The target is a nuclear transport factor 2 family protein from Niveispirillum, possibly a single domain of it. The site considered here is a surface of helices, strands and loops, and the binder is a 118-residue nanobody. All structures and binding outcomes below come from computational prediction; none is an experimental measurement.

Target sequence: MTNGTYTASAPAGAEDWVSAFFRTADACDADALAASFAERIDMRFANNPPATTREEARDGLRAFLTHLTGMRHEAHARFTDGEGVVQLATVTYILPGGREVPLPVASHLRRNEAALIDRLWIYIDLAPLFAHP

Starting nanobody: QVQLQESGGGLVQPGGSLRLSCAASGSTSNILSMGWYRQVPGKERELVATISFTDVTYFADSARGRFTISRGNAKNTVYLQMNNLKPEDTAVYYCWSIRLFQGREETWGQGTQVTVSS

Structure prediction before any mutation:
């Protein structure tokens, strides 16, 4: 039973690794996310300079996620290429006080031969999140 | 890179008030929090107050109830209102900010002296 979105490949039965990644992200748990990263990773979050190690990526994600009271992704489509998966989604950031900020996001995920993430490019315009009501 | 400029320090009598301001310039997009630390000679810097981009504030116990922190209309300026000042509030006050980045990208101001004495 779908929620009215079109998911390109999906996901019946056992949870695929991309869905598991975003479920972990939605728990706002930077340490759990970083457990899936390769020691060397290319992580780009919006227009920030890249994180190049697991620890840099974890620390950046933690610094951001600690400001949220919640987060959820609603996947709309996924596209596979030879370098990984791109997911198009709406991410909704939930802020202290209950304000919700839904934003379009595209995420490019790639894994190495050990099945650890070595590329995480998050294409998003965060400006509405930093705007004050 | 972010640059922080403090102002508003000075000499005040016990029980008096001061308002510190800090203007951020340069690469100020995506600032996660701004705030104030202070340092007494011979001691480590200690947190006084912060305000996040979601307007959540935090105060150290020594400041709670006497100090308030606010953000200016331009969003890149923060103010520390210090009321009922005591001699133990004498310190150099540093503006501090952290910007969204891989890990921590902290920036510190040059500091402004606050002296509370008769």
């Amino acid at each position: 039973m779908t929620n009215g979105t079109y998911t390109a490949s999906a996901p019946a039965g056992a949870e695929d690794w991309v869905s598991a990644f975003f479920r972990t992200a939605d728990a706002c748990d930077a340490d759990a996310l970083a457990a899936s990263f390769a020691e060397r990773i290319d992580m780009r979050f919006a227009n920030n300079p890249p994180a190049t190690t697991r620890e840099e990526a974890r620390d950046g994600l933690r610094a951001f996620l600690t400001h949220l009271t919640g987060m959820r992704h609603e996947a709309h489509a996924r596209f596979t290429d030879g370098e990984g998966v791109v997911q198009l989604a709406t991410v909704t950031y939930i802020l202290p006080g209950g304000r919700e900020v839904p934003l379009p996001v595209a995420s490019h995920l790639r894994r190495n031969e050990a099945a650890l993430i070595d590329r995480l490019w998050i294409y998003i315009d965060l400006a509405p999140l930093f705007a004050h009501p | 890179q972010v640059q922080l400029q403090e102002s508003g320090g000075g000499l005040v009598q016990p029980g008096g008030s001061l308002r510190l301001s800090c203007a951020a310039s340069g690469s100020t997009s995506n600032i996660l929090s701004m705030g104030w630390y202070r340092q007494v000679p011979g001691k480590e810097r200690e947190l006084v107050a912060t305000i996040s981009f979601t307007d959540v504030t935090y105060f150290a116990d020594s400041a709670r109830g006497r100090f308030t922190i606010s953000r200016g209309n331009a969003k890149n300026t923060v103010y520390l209102q210090m009321n009922n000042l005591k001699p133990e509030d004498t310190a150099v006050y540093y503006c501090w900010s952290i910007r969204l980045f891989q890990g921590r990208e902290e920036t510190w101001g040059q500091g402004t002296q606050v002296t509370v004495s008769s």

Numbering runs sequentially along each chain, with no antibody scheme. Substitutions are always in the binder, and each mutant is compared with the working design, the best so far. That is initially the starting nanobody, which the prediction cannot place confidently on the target.

Problem. How do T54V and D55T, both in CDR2, fare?

Solution. The mutant comes out behind in the prediction. It trades a hydroxyl for a methyl and drops a negative charge, but with neither design reliably placed, contacts cannot explain the result.

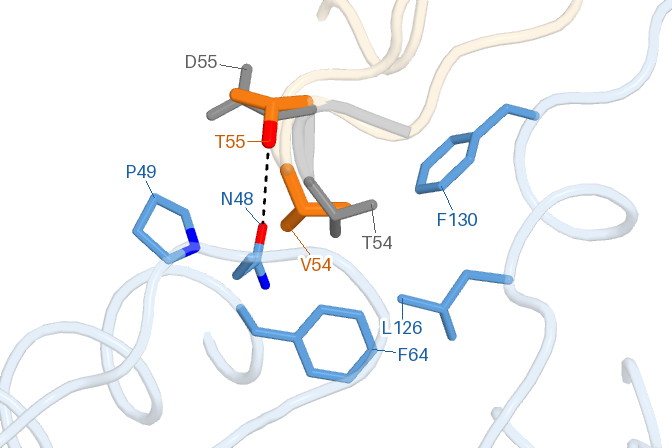
T54V and D55T with target N48, F64, L126 and F130, the old binder laid onto the new pose; in close-ups, old side chains are gray, new ones orange and target residues blue. Each close-up shows one of several predicted models, with close polar atoms joined by dashes; the description keeps to bonds found in a majority of the models.

Problem. What follows from T54G in CDR2 with I98M in CDR3?

Solution. A predicted loss. Both replace a branched side chain with a more flexible residue, and the pose remains too uncertain to interpret.

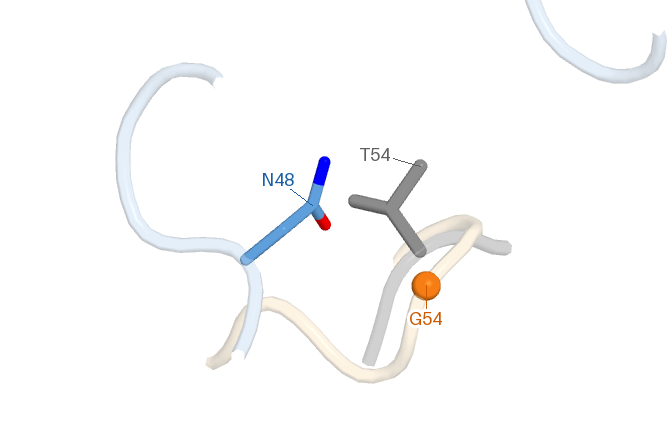
T54G with target N48, the old binder laid onto the new pose.

Problem. What happens with I31L and L32R in CDR1, F53W in CDR2 and F101W in CDR3?

Solution. This mutant also falls behind in the prediction. Larger rings and an added positive charge yield no dependable interface to examine.

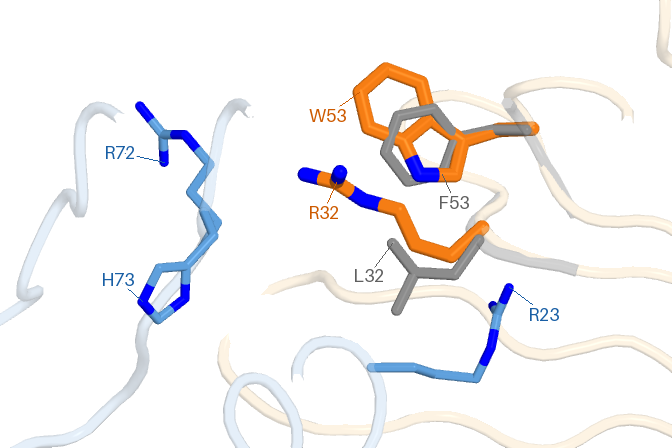
F53W and L32R with target R23, R72 and H73, the old binder laid onto the new pose.

Problem. How does N30Y in CDR1 fare with E106K in CDR3?

Solution. It is a large predicted gain, and the mutant becomes the working design. A confident pose emerges, with binder Y30 against target N48, L126 and F130, while K106 makes no lasting contact. A ring covering this mostly hydrophobic patch is the likelier cause, though the charge reversal may contribute.

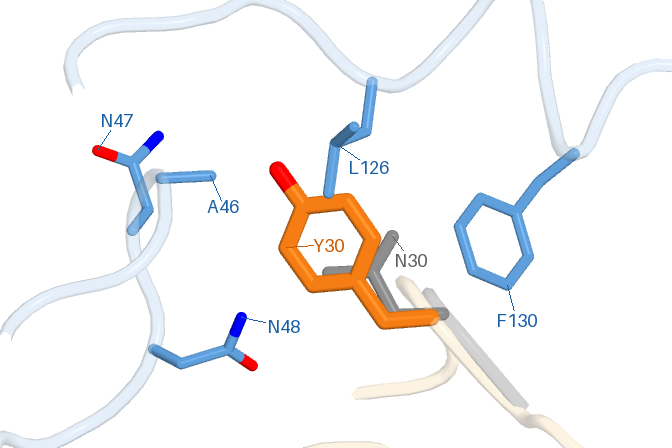
N30Y with target A46, N47, N48, L126 and F130.

Problem. What do Y30M and the CDR3 substitution R99D do?

Solution. The prediction puts the mutant far behind, and its pose is unreliable. It removes the ring from target L126 and F130 and reverses the charge of binder R99, which only grazed target N48. Either could matter.

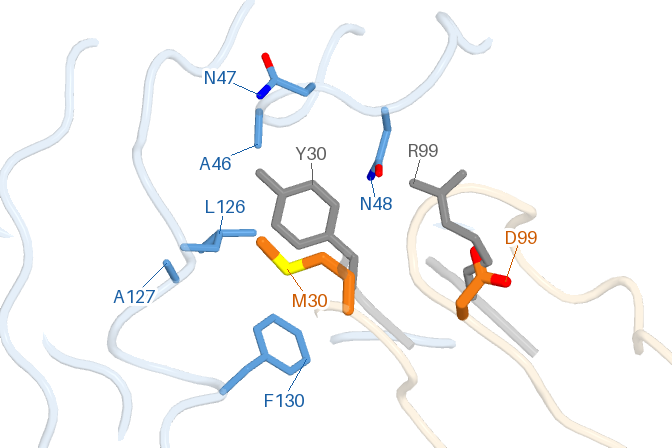
Y30M and R99D with target A46, N47, N48, L126, A127 and F130.

Problem. How do S29F and Y30G in CDR1 fare with I98M and E105S in CDR3?

Solution. The result is a predicted loss. Binder F29 now lies against target A46, N47, N48 and L126, and binder L100 reaches G60, but G30 merely brushes N48 and F130. Positions 98 and 105 stay out of steady contact. A neighboring ring apparently cannot replace Y30.

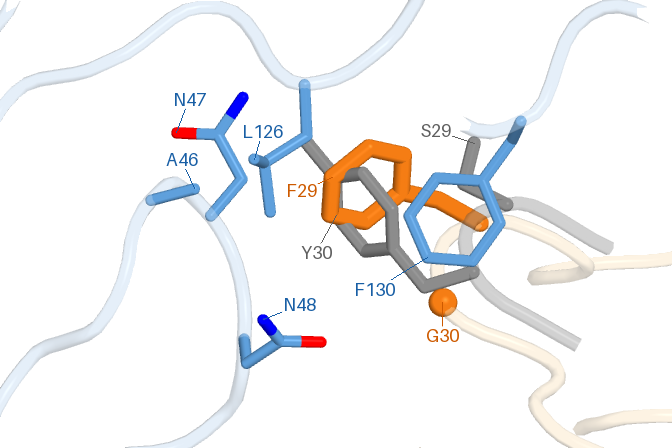
Y30G and S29F with target A46, N47, N48, L126 and F130.

Problem. What comes of Y30M with L32E, both in CDR1?

Solution. The mutant comes out behind in the prediction. Of the tyrosine's partners, M30 keeps only target F130. E32 hydrogen-bonds to target H67 but gives up the leucine's contacts with A63 and F130. Binder L100 also leaves target F45 and N48, and binder F101 leaves M43. The new bond seems poor compensation for the lost packing.

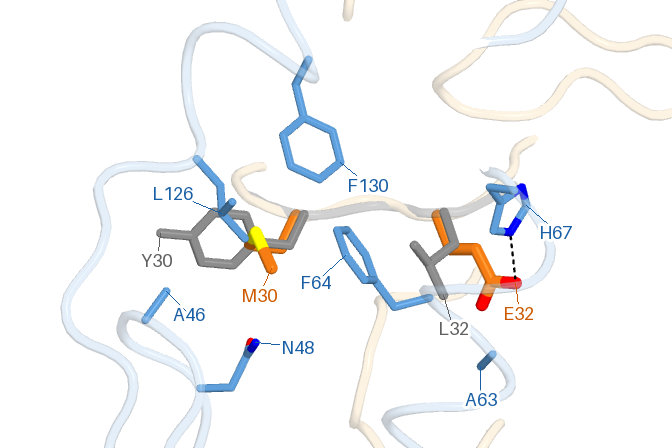
Y30M and L32E with target A46, N48, A63, F64, H67, L126 and F130.

Problem. How do Y30F, L32S, V56I in CDR2 and L100A in CDR3 fare together?

Solution. They bring a large predicted loss and no trustworthy pose. Y30F and V56I, the latter beside target P96, are conservative. The shortened leucines are stronger suspects: L32 covered target A63, H67 and F130, and L100 covered F45, N48 and F64.

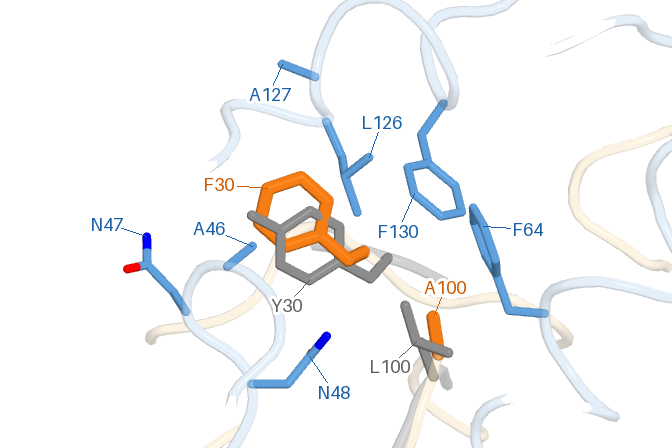
Y30F and L100A with target A46, N47, N48, F64, L126, A127 and F130.

Problem. What is the effect of F53Y with F101L?

Solution. The mutant lands far behind in the prediction, without a settled pose. Binder F53 sat against target H67, L129 and F130, and binder F101 against M43, F45, N48, A51 and G60. The added hydroxyl may fit poorly, or the branched leucine may; their effects cannot be separated.

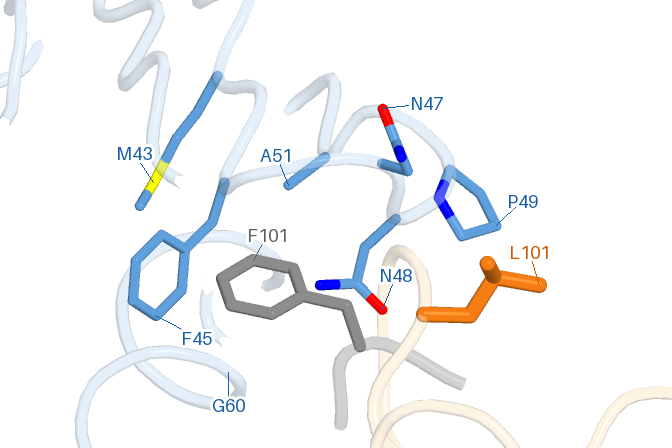
F101L with target M43, F45, N47, N48, P49, A51 and G60, the mutant laid onto the earlier design's pose.

Problem. How does S52E in CDR2 fare with F101W?

Solution. It is a predicted loss. E52 turns a faint contact with target H67 into a hydrogen bond. W101 keeps the phenylalanine's partners, adds target L61 and hydrogen-bonds to the P49 backbone. These richer contacts do not explain the result; crowding or a partly buried charge might.

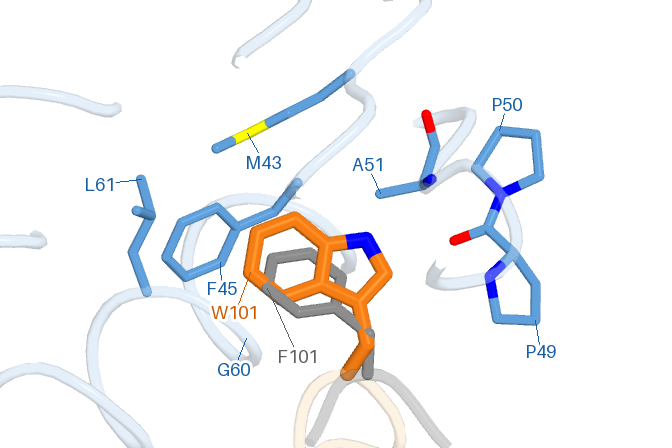
F101W with target M43, F45, P49, P50, A51, G60 and L61.

Problem. What do S52A and Y58K in CDR2 do with F101M and G103V in CDR3?

Solution. This mutant comes out ahead in the prediction and becomes the working design. M101 holds target M43, F45, N48 and G60, losing A51, while V103 meets D59 and A63 where glycine had no steady partner. A52 still grazes target H67, and K58 makes no lasting contact. Elsewhere, binder F53 gains a backbone hydrogen bond to target H132, binder Q102 meets P49, and binder R104 meets E56. A better-seated CDR3 is plausible, but no substitution is isolated.

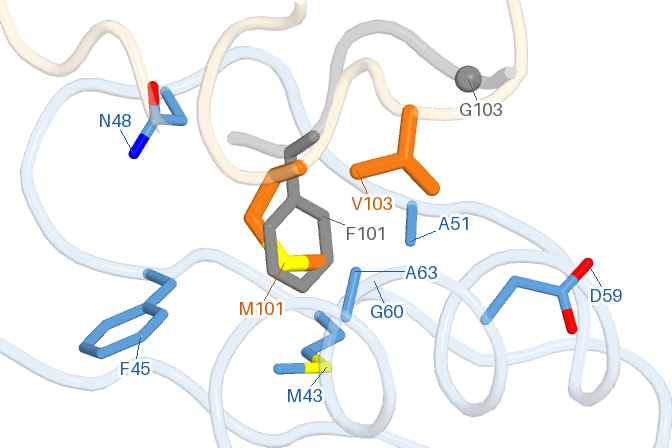
F101M and G103V with target M43, F45, N48, A51, D59, G60 and A63.

Problem. What follows from L32M, T54A, R99N and V103M?

Solution. A large predicted loss, with a shifted pose. M103 abandons target D59 and A63 for F45, N48 and F64, the patch binder L100 occupied. L100 leaves F45 and reaches L126, while binder Y30 exchanges L126 for A127. M32 trades target A63 for H67, A54 scarcely reaches P96, and N99 loses faint contacts with N48 and P49. The longer side chain at 103 may be displacing its neighbors.

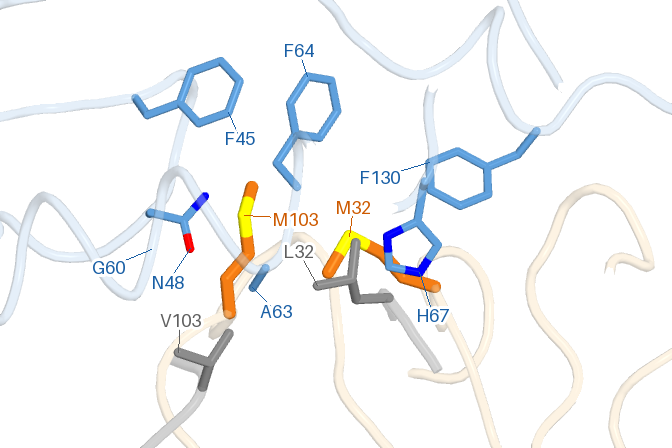
V103M and L32M with target F45, N48, G60, A63, F64, H67 and F130.

Problem. How does S33T in CDR1 fare with F53L?

Solution. The prediction leaves it far behind. T33 gains a hydrogen bond to target H67, but L53 keeps only F130, losing F64, H67, L129 and the backbone bond to H132. Binder K75 also leaves H132. Leucine seems unable to span what the ring covered.

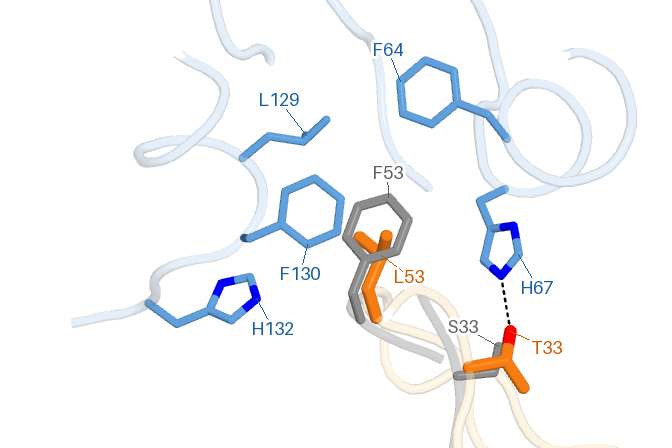
F53L and S33T with target F64, H67, L129, F130 and H132.

Problem. What happens with Y30V and T54N?

Solution. The outcome is a large predicted loss. V30 keeps target F130 and makes a backbone hydrogen bond to N48, but misses L126. N54 leaves target P96 to bond with the H67 backbone. Binder F53 and K75 lose their links to target H132, and binder R104 loses E56. Again, new hydrogen bonds do not appear to repay lost packing.

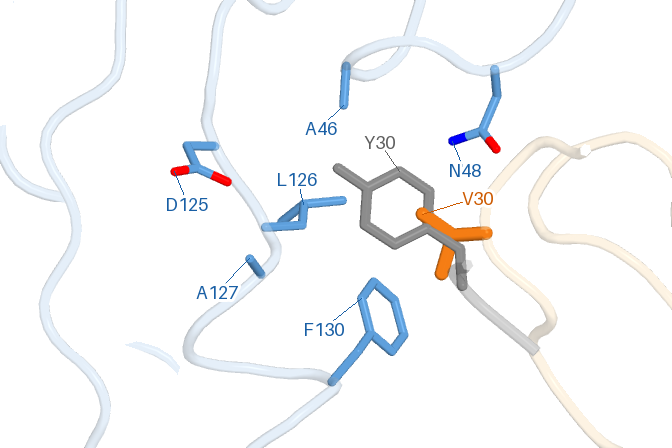
Y30V with target A46, N48, D125, L126, A127 and F130.

Problem. How do Y30N, L32H, F53I and L100I fare?

Solution. They put the mutant far behind in the prediction, with no credible pose. All alter residues covering the target's nonpolar surface around F45, F64, L126 and F130, through either polarity or shape, so none can be singled out.

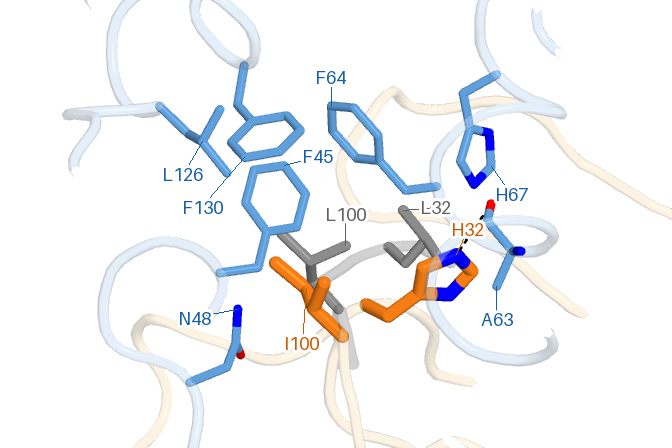
L100I and L32H with target F45, N48, A63, F64, H67, L126 and F130.

Problem. What is the effect of Y30F with L100S?

Solution. A large predicted loss. F30 retains target L126 and F130 and adds N47 and N48, whereas S100 hardly reaches F45, N48 and F64. Binder F53 also loses its bond to target H132. Replacing the leucine with a small polar residue is the more likely cause.

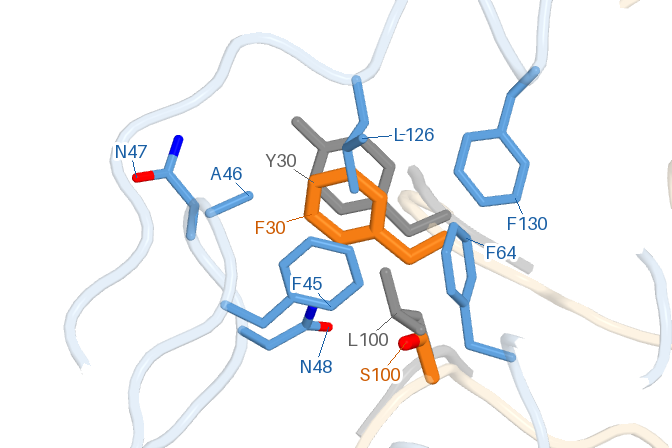
Y30F and L100S with target F45, A46, N47, N48, F64, L126 and F130.

Problem. What comes of S33D with R99K?

Solution. The mutant comes out ahead in the prediction and becomes the working design. D33 hydrogen-bonds to target H67, which serine only brushed, while K99 drops the arginine's faint contacts with N48 and P49. Aspartate suits a histidine partner and here leaves the hydrophobic residues in place, which may explain the gain, though R99K could contribute.

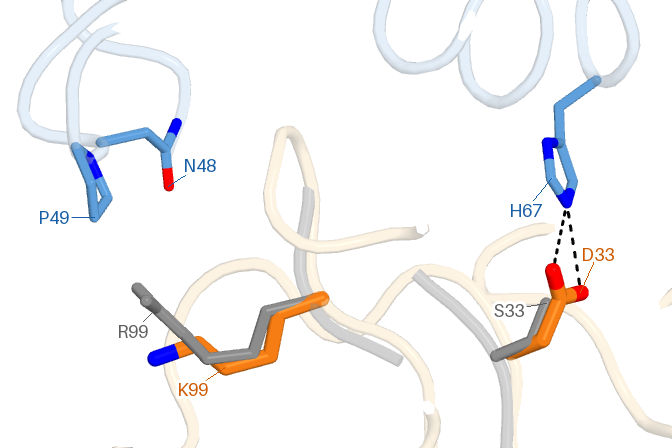
S33D and R99K with target N48, P49 and H67.

Problem. How do Y30D, L100G, M101N and R104G fare?

Solution. The pose moves and the predicted loss is large. D30 keeps only target F130, G100 only a backbone bond to N48, and N101 only contact with N48. G104 loses the arginine's salt bridge to target D59 and its contacts with E55 and E56. Binder Q102 reaches target M43 and R44, but binder V103 leaves D59 and A63. Losing nonpolar cover and charge pairing together probably unseats CDR3.

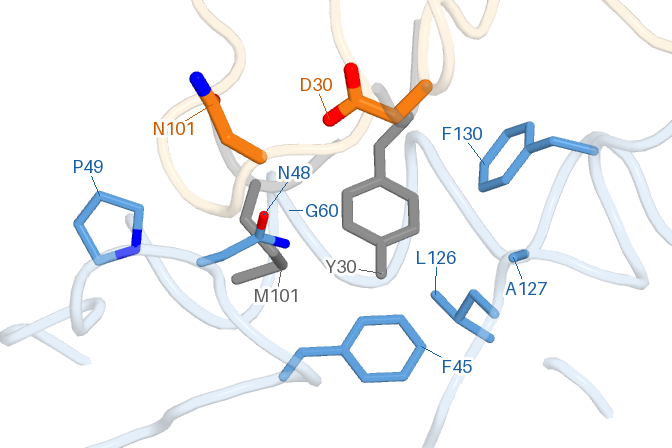
M101N and Y30D with target F45, N48, P49, G60, L126, A127 and F130.

The best design overall carries N30Y, S33D, S52A, Y58K, R99K, F101M, G103V and E106K. It comes out far ahead of the start in the prediction, with a confidently modelled interface.

Final nanobody: QVQLQESGGGLVQPGGSLRLSCAASGSTSYILDMGWYRQVPGKERELVATIAFTDVTKFADSARGRFTISRGNAKNTVYLQMNNLKPEDTAVYYCWSIKLMQVREKTWGQGTQVTVSS

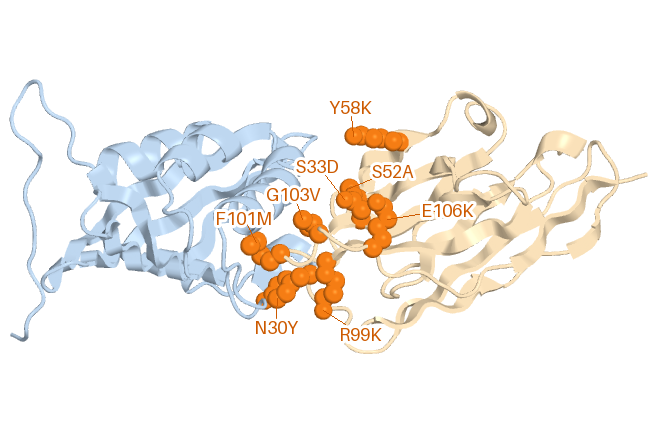
The whole final complex, with the target pale blue, the binder pale orange and side chains that differ from the start as orange spheres.

The predictions favor broad hydrophobic coverage of this target, though every preference is inferred from combined substitutions. The binder does best with tyrosine at 30 against target L126 and F130, and phenylalanine at 53 against H67, L129 and F130. Leucine at 32 covers target A63, F64 and F130, leucine at 100 covers F45 and F64, and methionine at 101 covers M43 and F45. A compact valine at 103 suits target D59 and A63, while binder T54 and V56 rest on P96.

Polar contacts complete the modelled interface: binder D33 bonds to target H67, binder D55 to H132, and binder R104 pairs with D59, despite the like charge of target R58 nearby. The predictions disfavor small or polar residues at binder positions 30, 32 and 100, losing the ring at 53, and trading hydrophobic packing for an extra hydrogen bond.